# Tuning a nanobody against a Bryobacterales terminase

The target is a terminase from Bryobacterales, possibly a single domain of it.

Target sequence: MPSSEFRLWADADRFARGALNFTPDPVQAEILRSTSRRILLNCCRQWGKSTVTAALIAHRLVHGGPRTLVVAVAPALRQSAELLHKTAAFLRLCDIRPRGDGRNQASLVLPNGARMVALPGRDATIRGFSAVSLLVFDEAARVPDETYFALRPMIAANSNAAIFAISTPHGQTGFFYDAWINGGSTWSRWQVTAPECPRIGPEFLEEERHNLTDIWFRQEYLCEFLQSQDCVFPADLVDAALFGSEDPL

Starting nanobody, numbered sequentially along the chain: QVQLVESGGGLVQAGGSLRLSCAASGFTGSIHEAHWYRQAPGKEREWVAAIRAEGGSRHYADSVKGRFTISRDNAKNTVYLQMNSLKPEDTAVYYCNVEIRIDDNTFKFYWGQGTQVTVSS

In silico complex, binder last:
Amino acid sequence: MPSSEFRLWADADRFARGALNFTPDPVQAEILRSTSRRILLNCCRQWGKSTVTAALIAHRLVHGGPRTLVVAVAPALRQSAELLHKTAAFLRLCDIRPRGDGRNQASLVLPNGARMVALPGRDATIRGFSAVSLLVFDEAARVPDETYFALRPMIAANSNAAIFAISTPHGQTGFFYDAWINGGSTWSRWQVTAPECPRIGPEFLEEERHNLTDIWFRQEYLCEFLQSQDCVFPADLVDAALFGSEDPL
Amino acid sequence: QVQLVESGGGLVQAGGSLRLSCAASGFTGSIHEAHWYRQAPGKEREWVAAIRAEGGSRHYADSVKGRFTISRDNAKNTVYLQMNSLKPEDTAVYYCNVEIRIDDNTFKFYWGQGTQVTVSS
Repeated sequence: MPSSEFRLWADADRFARGALNFTPDPVQAEILRSTSRRILLNCCRQWGKSTVTAALIAHRLVHGGPRTLVVAVAPALRQSAELLHKTAAFLRLCDIRPRGDGRNQASLVLPNGARMVALPGRDATIRGFSAVSLLVFDEAARVPDETYFALRPMIAANSNAAIFAISTPHGQTGFFYDAWINGGSTWSRWQVTAPECPRIGPEFLEEERHNLTDIWFRQEYLCEFLQSQDCVFPADLVDAALFGSEDPL
Repeated sequence: QVQLVESGGGLVQAGGSLRLSCAASGFTGSIHEAHWYRQAPGKEREWVAAIRAEGGSRHYADSVKGRFTISRDNAKNTVYLQMNSLKPEDTAVYYCNVEIRIDDNTFKFYWGQGTQVTVSS
């Protein structure tokens, strides 16, 4: 009894299998067992990078103690809130009923005092957090550099704090690409392309290749950092042509 | 004991230039990443520029792109911020921040005490 419960708390792989009813694939299990505090996931659509990340977050929230604070950031609040909702679903499997914090639209507070907050990537006023235990960038390749660098001081007071950045590629630009290419041995890197994913069949992949542009397929399913997307057809220029000279909201 | 000493601040007229220095000492090894932040009175601290040790990649906040340049001298463990075409809104205390890798999985962040930059109109 105590040794079994202790093993569920020992690492996130055992926790996922025993408490979350989630059986990771071999690469997901490697990530769950990793002790790295700087993680890059460059993994294809539909491999489950949000699910494995939610399992990691749930493990940290349950085992990290009452001062544990996880901040999840994505380009839009809806995206970071989805990661928070996956985390909440895992916590309910543990018989943990989190509540909101009464201040943030997307938040979790566990009975043990651990917290998670989901934030959009463009709001500078969200910098009020300190002593963050885990800073997660979802769709990190699409989060502005200004946001990433503005939020890094949140972890400064905690030498055990971690940064997880998960994404498909978005050109050869930005902090996600830079960390992937130039981050050296500091970052632990995992890449899983769609052909390598056991849950993605060749018929589905061929259908997606037919229905998508070559650039989008190579980016989202083959995890390639493509240079031409930023040099020939910048997203700003394409958006302006499709939507006129409209200001973004 | 790790120490960061910023210097190079002062009073300058709009359109002028200043060069900030951040000298790091009291550690073995090298700086993994270095940053400049600034804080104007009554405002929250904001990020200005970053430079990575490996690859030397540089990043800038939109408000300073084209006017500010971050650089480093690894031999001196010193980080610089060249500030050109200064504007009154650049008035702030400027802080150097460095991330030092202690071992494969441990990082320490150090802050300087800041240097005042005042841009008069």

Every structure and every effect on binding described here comes from computer prediction, not from measurement.

## CDR2 beside the target's D178

The first variant changes S to I at position 57, and predicted binding is about the same. The nanobody's S57 hydrogen-bonds to the target's D178. Isoleucine has no hydroxyl, but it rests against Y177 and D178 and bonds to D178 through its backbone. The exchange appears to be an even one, and the starting design remains the running best.

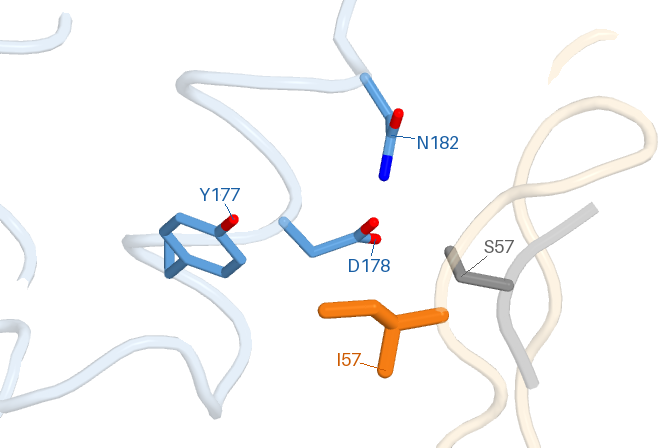
S to I at position 57 near the target's Y177, D178 and N182, with the old side chain gray, the new one orange and target residues blue. Throughout, dashed lines are the polar contacts of just the one model drawn; the description keeps to bonds found in a majority of the models.

## CDR1 at the T186 loop

With H to Q at position 32, the modelled interaction gets stronger. The histidine only leans on the target's T186, whereas glutamine hydrogen-bonds to it, and the nanobody's R101 gives up its own bond to that threonine. A flexible amide may be the better partner for this polar loop residue. Q32 joins the running best.

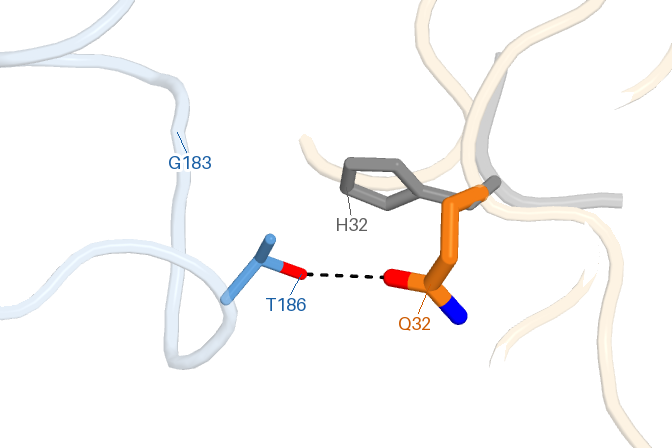
H to Q at position 32, with the target's G183 and T186.

## CDR3 between the target's R38 and R152

Changing F to Q at position 109 gives higher predicted affinity. Phenylalanine lies against I155 and A156 on a target helix. Glutamine lets go of I155, still touches A156 and adds a hydrogen bond to the backbone of R152. That bond seems to be worth more than the lost hydrophobic contact, and Q109 is carried forward.

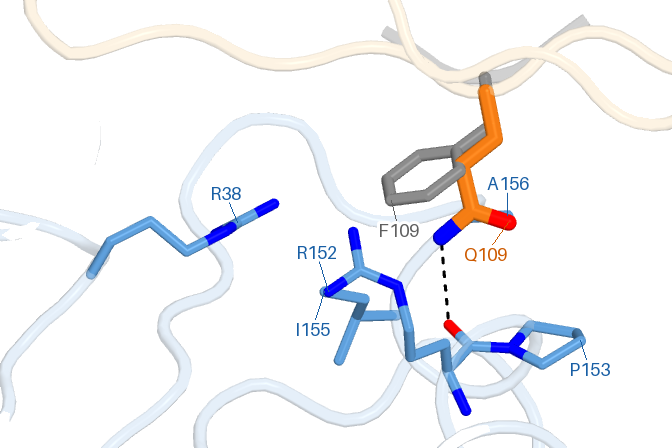
F to Q at position 109, with the target's R38, R152, P153, I155 and A156.

F to L at position 107 leaves predicted binding essentially level. The phenylalanine touches both R38 and T186 of the target, while the smaller leucine reaches only T186. Elsewhere, the target's R152 trades a salt bridge with the nanobody's E33 for hydrogen bonds with H35 and Y37. An aromatic ring is evidently optional here, and the running best keeps F107.

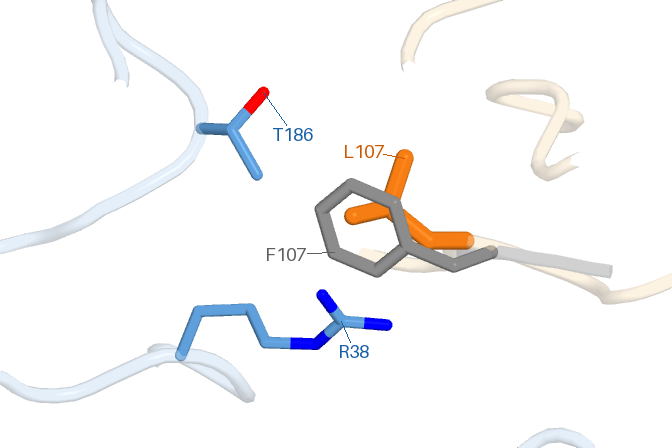
F to L at position 107, with the target's R38 and T186.

The next variant combines E to P at position 99, F to W at position 107 and Q to V at position 109, and it underperforms badly in silico. It has no reliable predicted placement on the target, so only the old contacts can guide us. E99 forms salt bridges with the target's R38 and R152, which proline cannot do, and valine lacks the hydrogen-bonding amide of Q109. Either loss could matter, but the mutations cannot be judged separately, and none is kept.

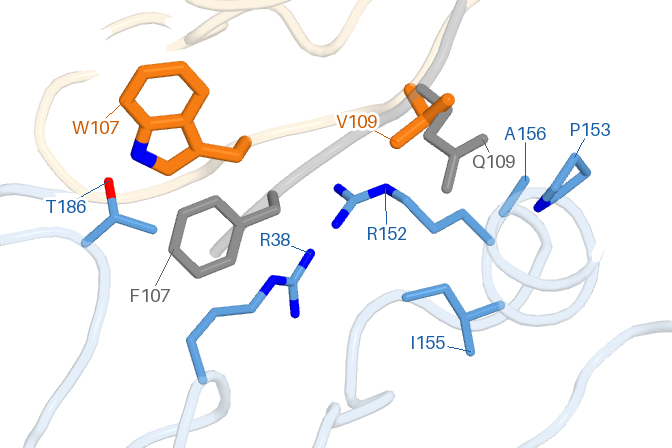
F to W at position 107 and Q to V at position 109, overlaid on the earlier design's pose, with the target's R38, R152, P153, I155, A156 and T186.

## CDR2 on the helix from D178 to G183

After R to Y at position 52, predicted binding is far weaker. The arginine forms a salt bridge with the target's D178 and lies along N182 and G183. Tyrosine merely touches D178, and a new contact between the nanobody's E44 and the target's R127 does not compensate. This acidic spot probably needs arginine's charge and reach, so R52 stays.

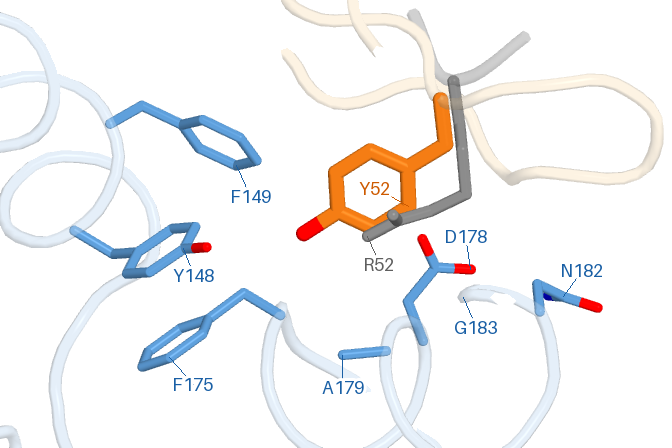
R to Y at position 52, with target residues including D178, A179, N182 and G183.

## Across the CDR loops

A variant with G to S at position 55, R to L at position 101 and F to W at position 107 outperforms the running best in silico. Serine touches the target's N182, where glycine had no lasting contact. Leucine replaces arginine's hydrogen bonds to S185 with packing against T186, and tryptophan covers R38 and T186 as phenylalanine did.

The nanobody's H35 and Y37 also gain hydrogen bonds to the target's R152, while Q32 loses its bond to T186. Closer packing may explain the gain, though no single mutation can take the credit. All three enter the running best.

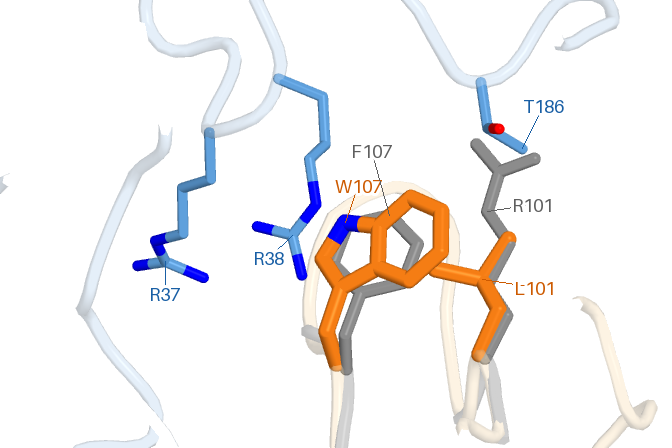
F to W at position 107 and R to L at position 101, with the old binder overlaid on the new pose and the target's R37, R38 and T186.

Together, E to R at position 33, S to P at position 55 and E to N at position 99 make predicted affinity much lower. No dependable pose emerges. In the running best, S55 touches the target's N182, E33 only grazes F149 and R152, and E99 bridges R38 and R152. Removing two negative charges and adding a positive one near those arginines is a plausible cause, although the proline could also distort CDR2. The variant is dropped.

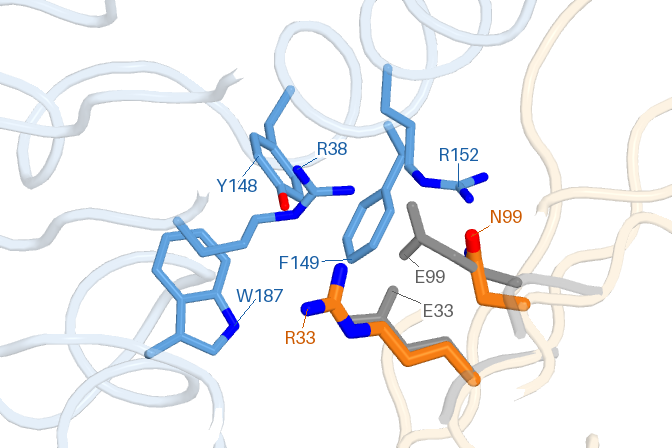
E to R at position 33 and E to N at position 99, overlaid on the earlier design's pose, with the target's R38, Y148, F149, R152 and W187.

## Along CDR3

Reverting W to F at position 107 barely moves predicted affinity. Phenylalanine retains the contacts with the target's R38 and T186 and adds R37, while the nanobody's H35 and Y37 lose their bonds to R152. This suggests that the earlier three-part gain did not depend on tryptophan. The running best keeps W107.

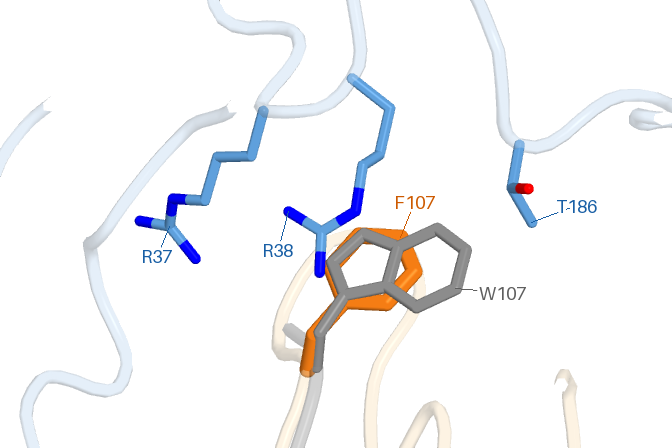
W to F at position 107, with the target's R37, R38 and T186.

For I to V at position 100, the modelled interaction is about as strong as before. Neither side chain holds a contact with the target. The bonds from the nanobody's H35 and Y37 to R152 vanish again, so they appear dispensable. I100 is retained.

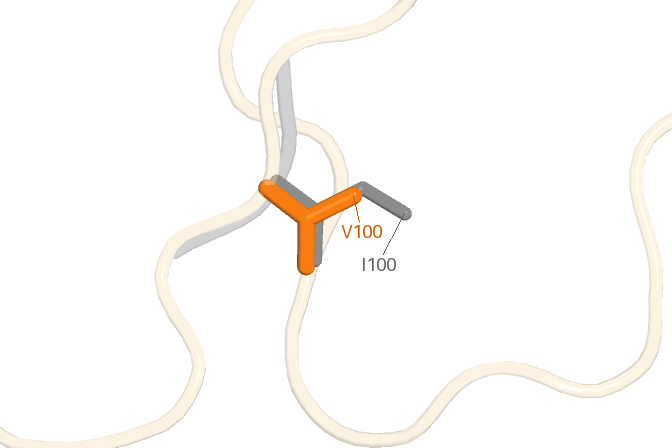
I to V at position 100, with no target residue close enough to be drawn.

With G to S at position 56, T to E at position 106 and Q to F at position 109, the modelled interaction gets much weaker. Position 56 has no stable target contact either way. T106 hydrogen-bonds to the target's R37, but glutamate only brushes R37 and S159, despite its favorable charge. Phenylalanine packs against R152, I155 and A156 without glutamine's hydrogen bonds to R152.

The result fits the earlier preference for Q109, though the other mutations may contribute. The running best is unchanged.

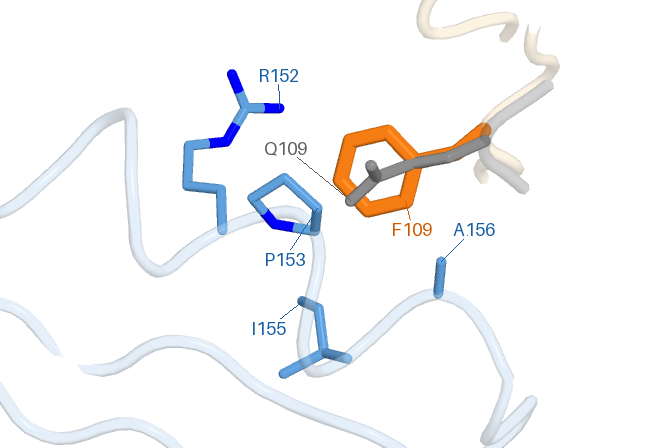
Q to F at position 109, with the target's R152, P153, I155 and A156.

K to Q at position 108 makes no real difference to predicted binding. Both residues only skim the target's S159, so the charge here probably matters little. K108 stays.

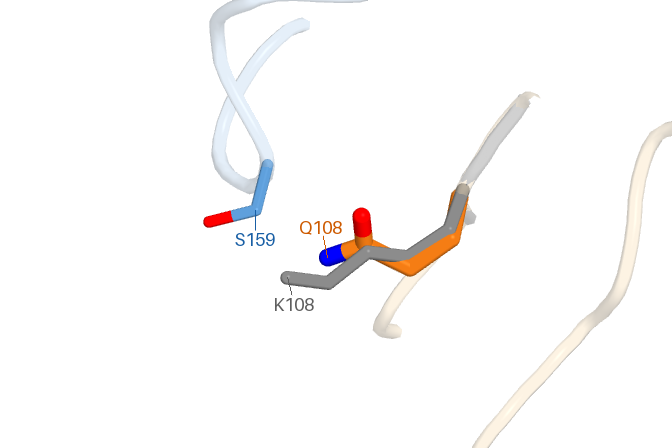
K to Q at position 108, with the target's S159.

Predicted binding is weaker with N to W at position 105. Asparagine hydrogen-bonds to the target's backbone at T35 and R37 and sits against S36 and R37. Tryptophan retains only the bond from its own backbone to R37 and some packing on that residue. A small amide seems to suit this exposed backbone better than a bulky ring, and N105 remains.

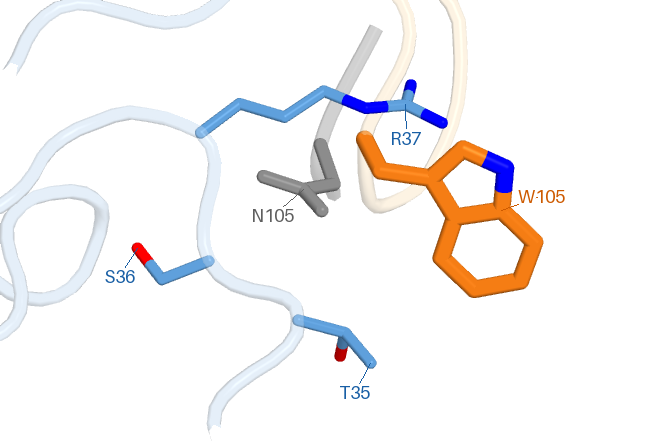
N to W at position 105, with the target's T35, S36 and R37.

## CDR2 between the target's D145 and D178

H to K at position 59 performs on a par with the running best in silico. Histidine hydrogen-bonds to both D145 and D178 and packs against F149. Lysine forms a salt bridge with D145 and touches F149, G174 and D178, but loses the hydrogen bond to D178. The trade looks balanced, and H59 is kept.

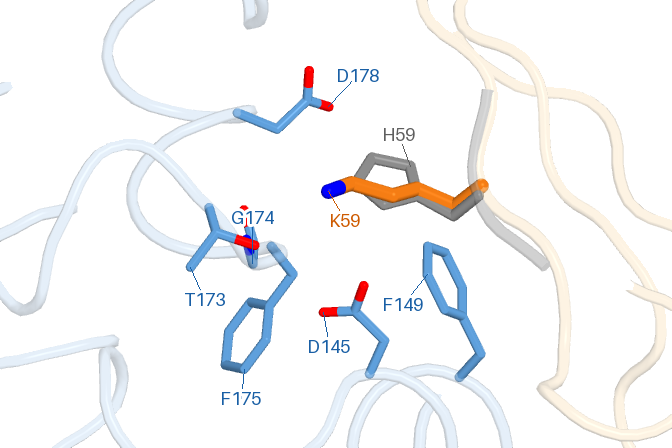
H to K at position 59, with target residues including D145, F149, G174 and D178.

## The whole interface

The best design overall carries five mutations: H to Q at position 32, G to S at position 55, R to L at position 101, F to W at position 107 and F to Q at position 109. Its predicted binding is far stronger than the starting nanobody's, and its interface is modelled with confidence.

Final sequence: QVQLVESGGGLVQAGGSLRLSCAASGFTGSIQEAHWYRQAPGKEREWVAAIRAESGSRHYADSVKGRFTISRDNAKNTVYLQMNSLKPEDTAVYYCNVEILIDDNTWKQYWGQGTQVTVSS

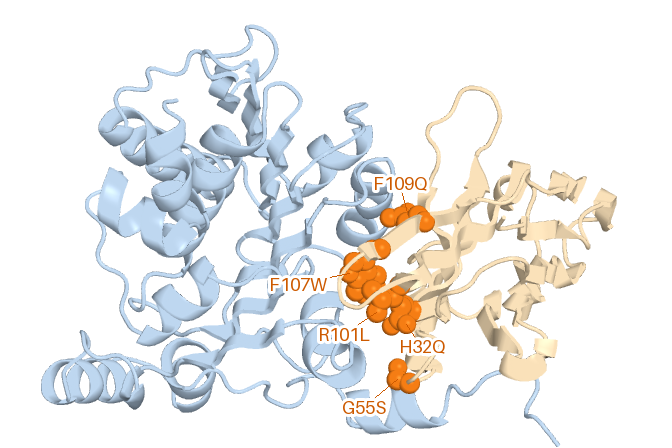
The final complex, with the target pale blue, the nanobody pale orange and the side chains that differ from the start as orange spheres.

The predictions favor a binder that matches this target's charges and hydrogen-bonding groups. Single mutations support arginine at position 52 against the target's D178, asparagine at 105 against the backbone of T35 and R37, and glutamine at 109 beside R152. Glutamine at 32 also helps when introduced, although its bond to T186 does not persist.

Glutamate at 99, between the target's R38 and R152, looks important, but is only changed alongside other positions. Support for S55, L101 and T106 likewise comes from combined mutations. The nanobody's H35, Y37, W47, A50 and W111 pack around the target's F149 and P153, and their importance is untested.

Positions 57, 59, 100, 107 and 108 tolerate the substitutions tried singly. The predictions argue against aromatic rings in place of the polar side chains at 52, 105 and 109 and, more tentatively, against removing negative charge near the target's R38 and R152.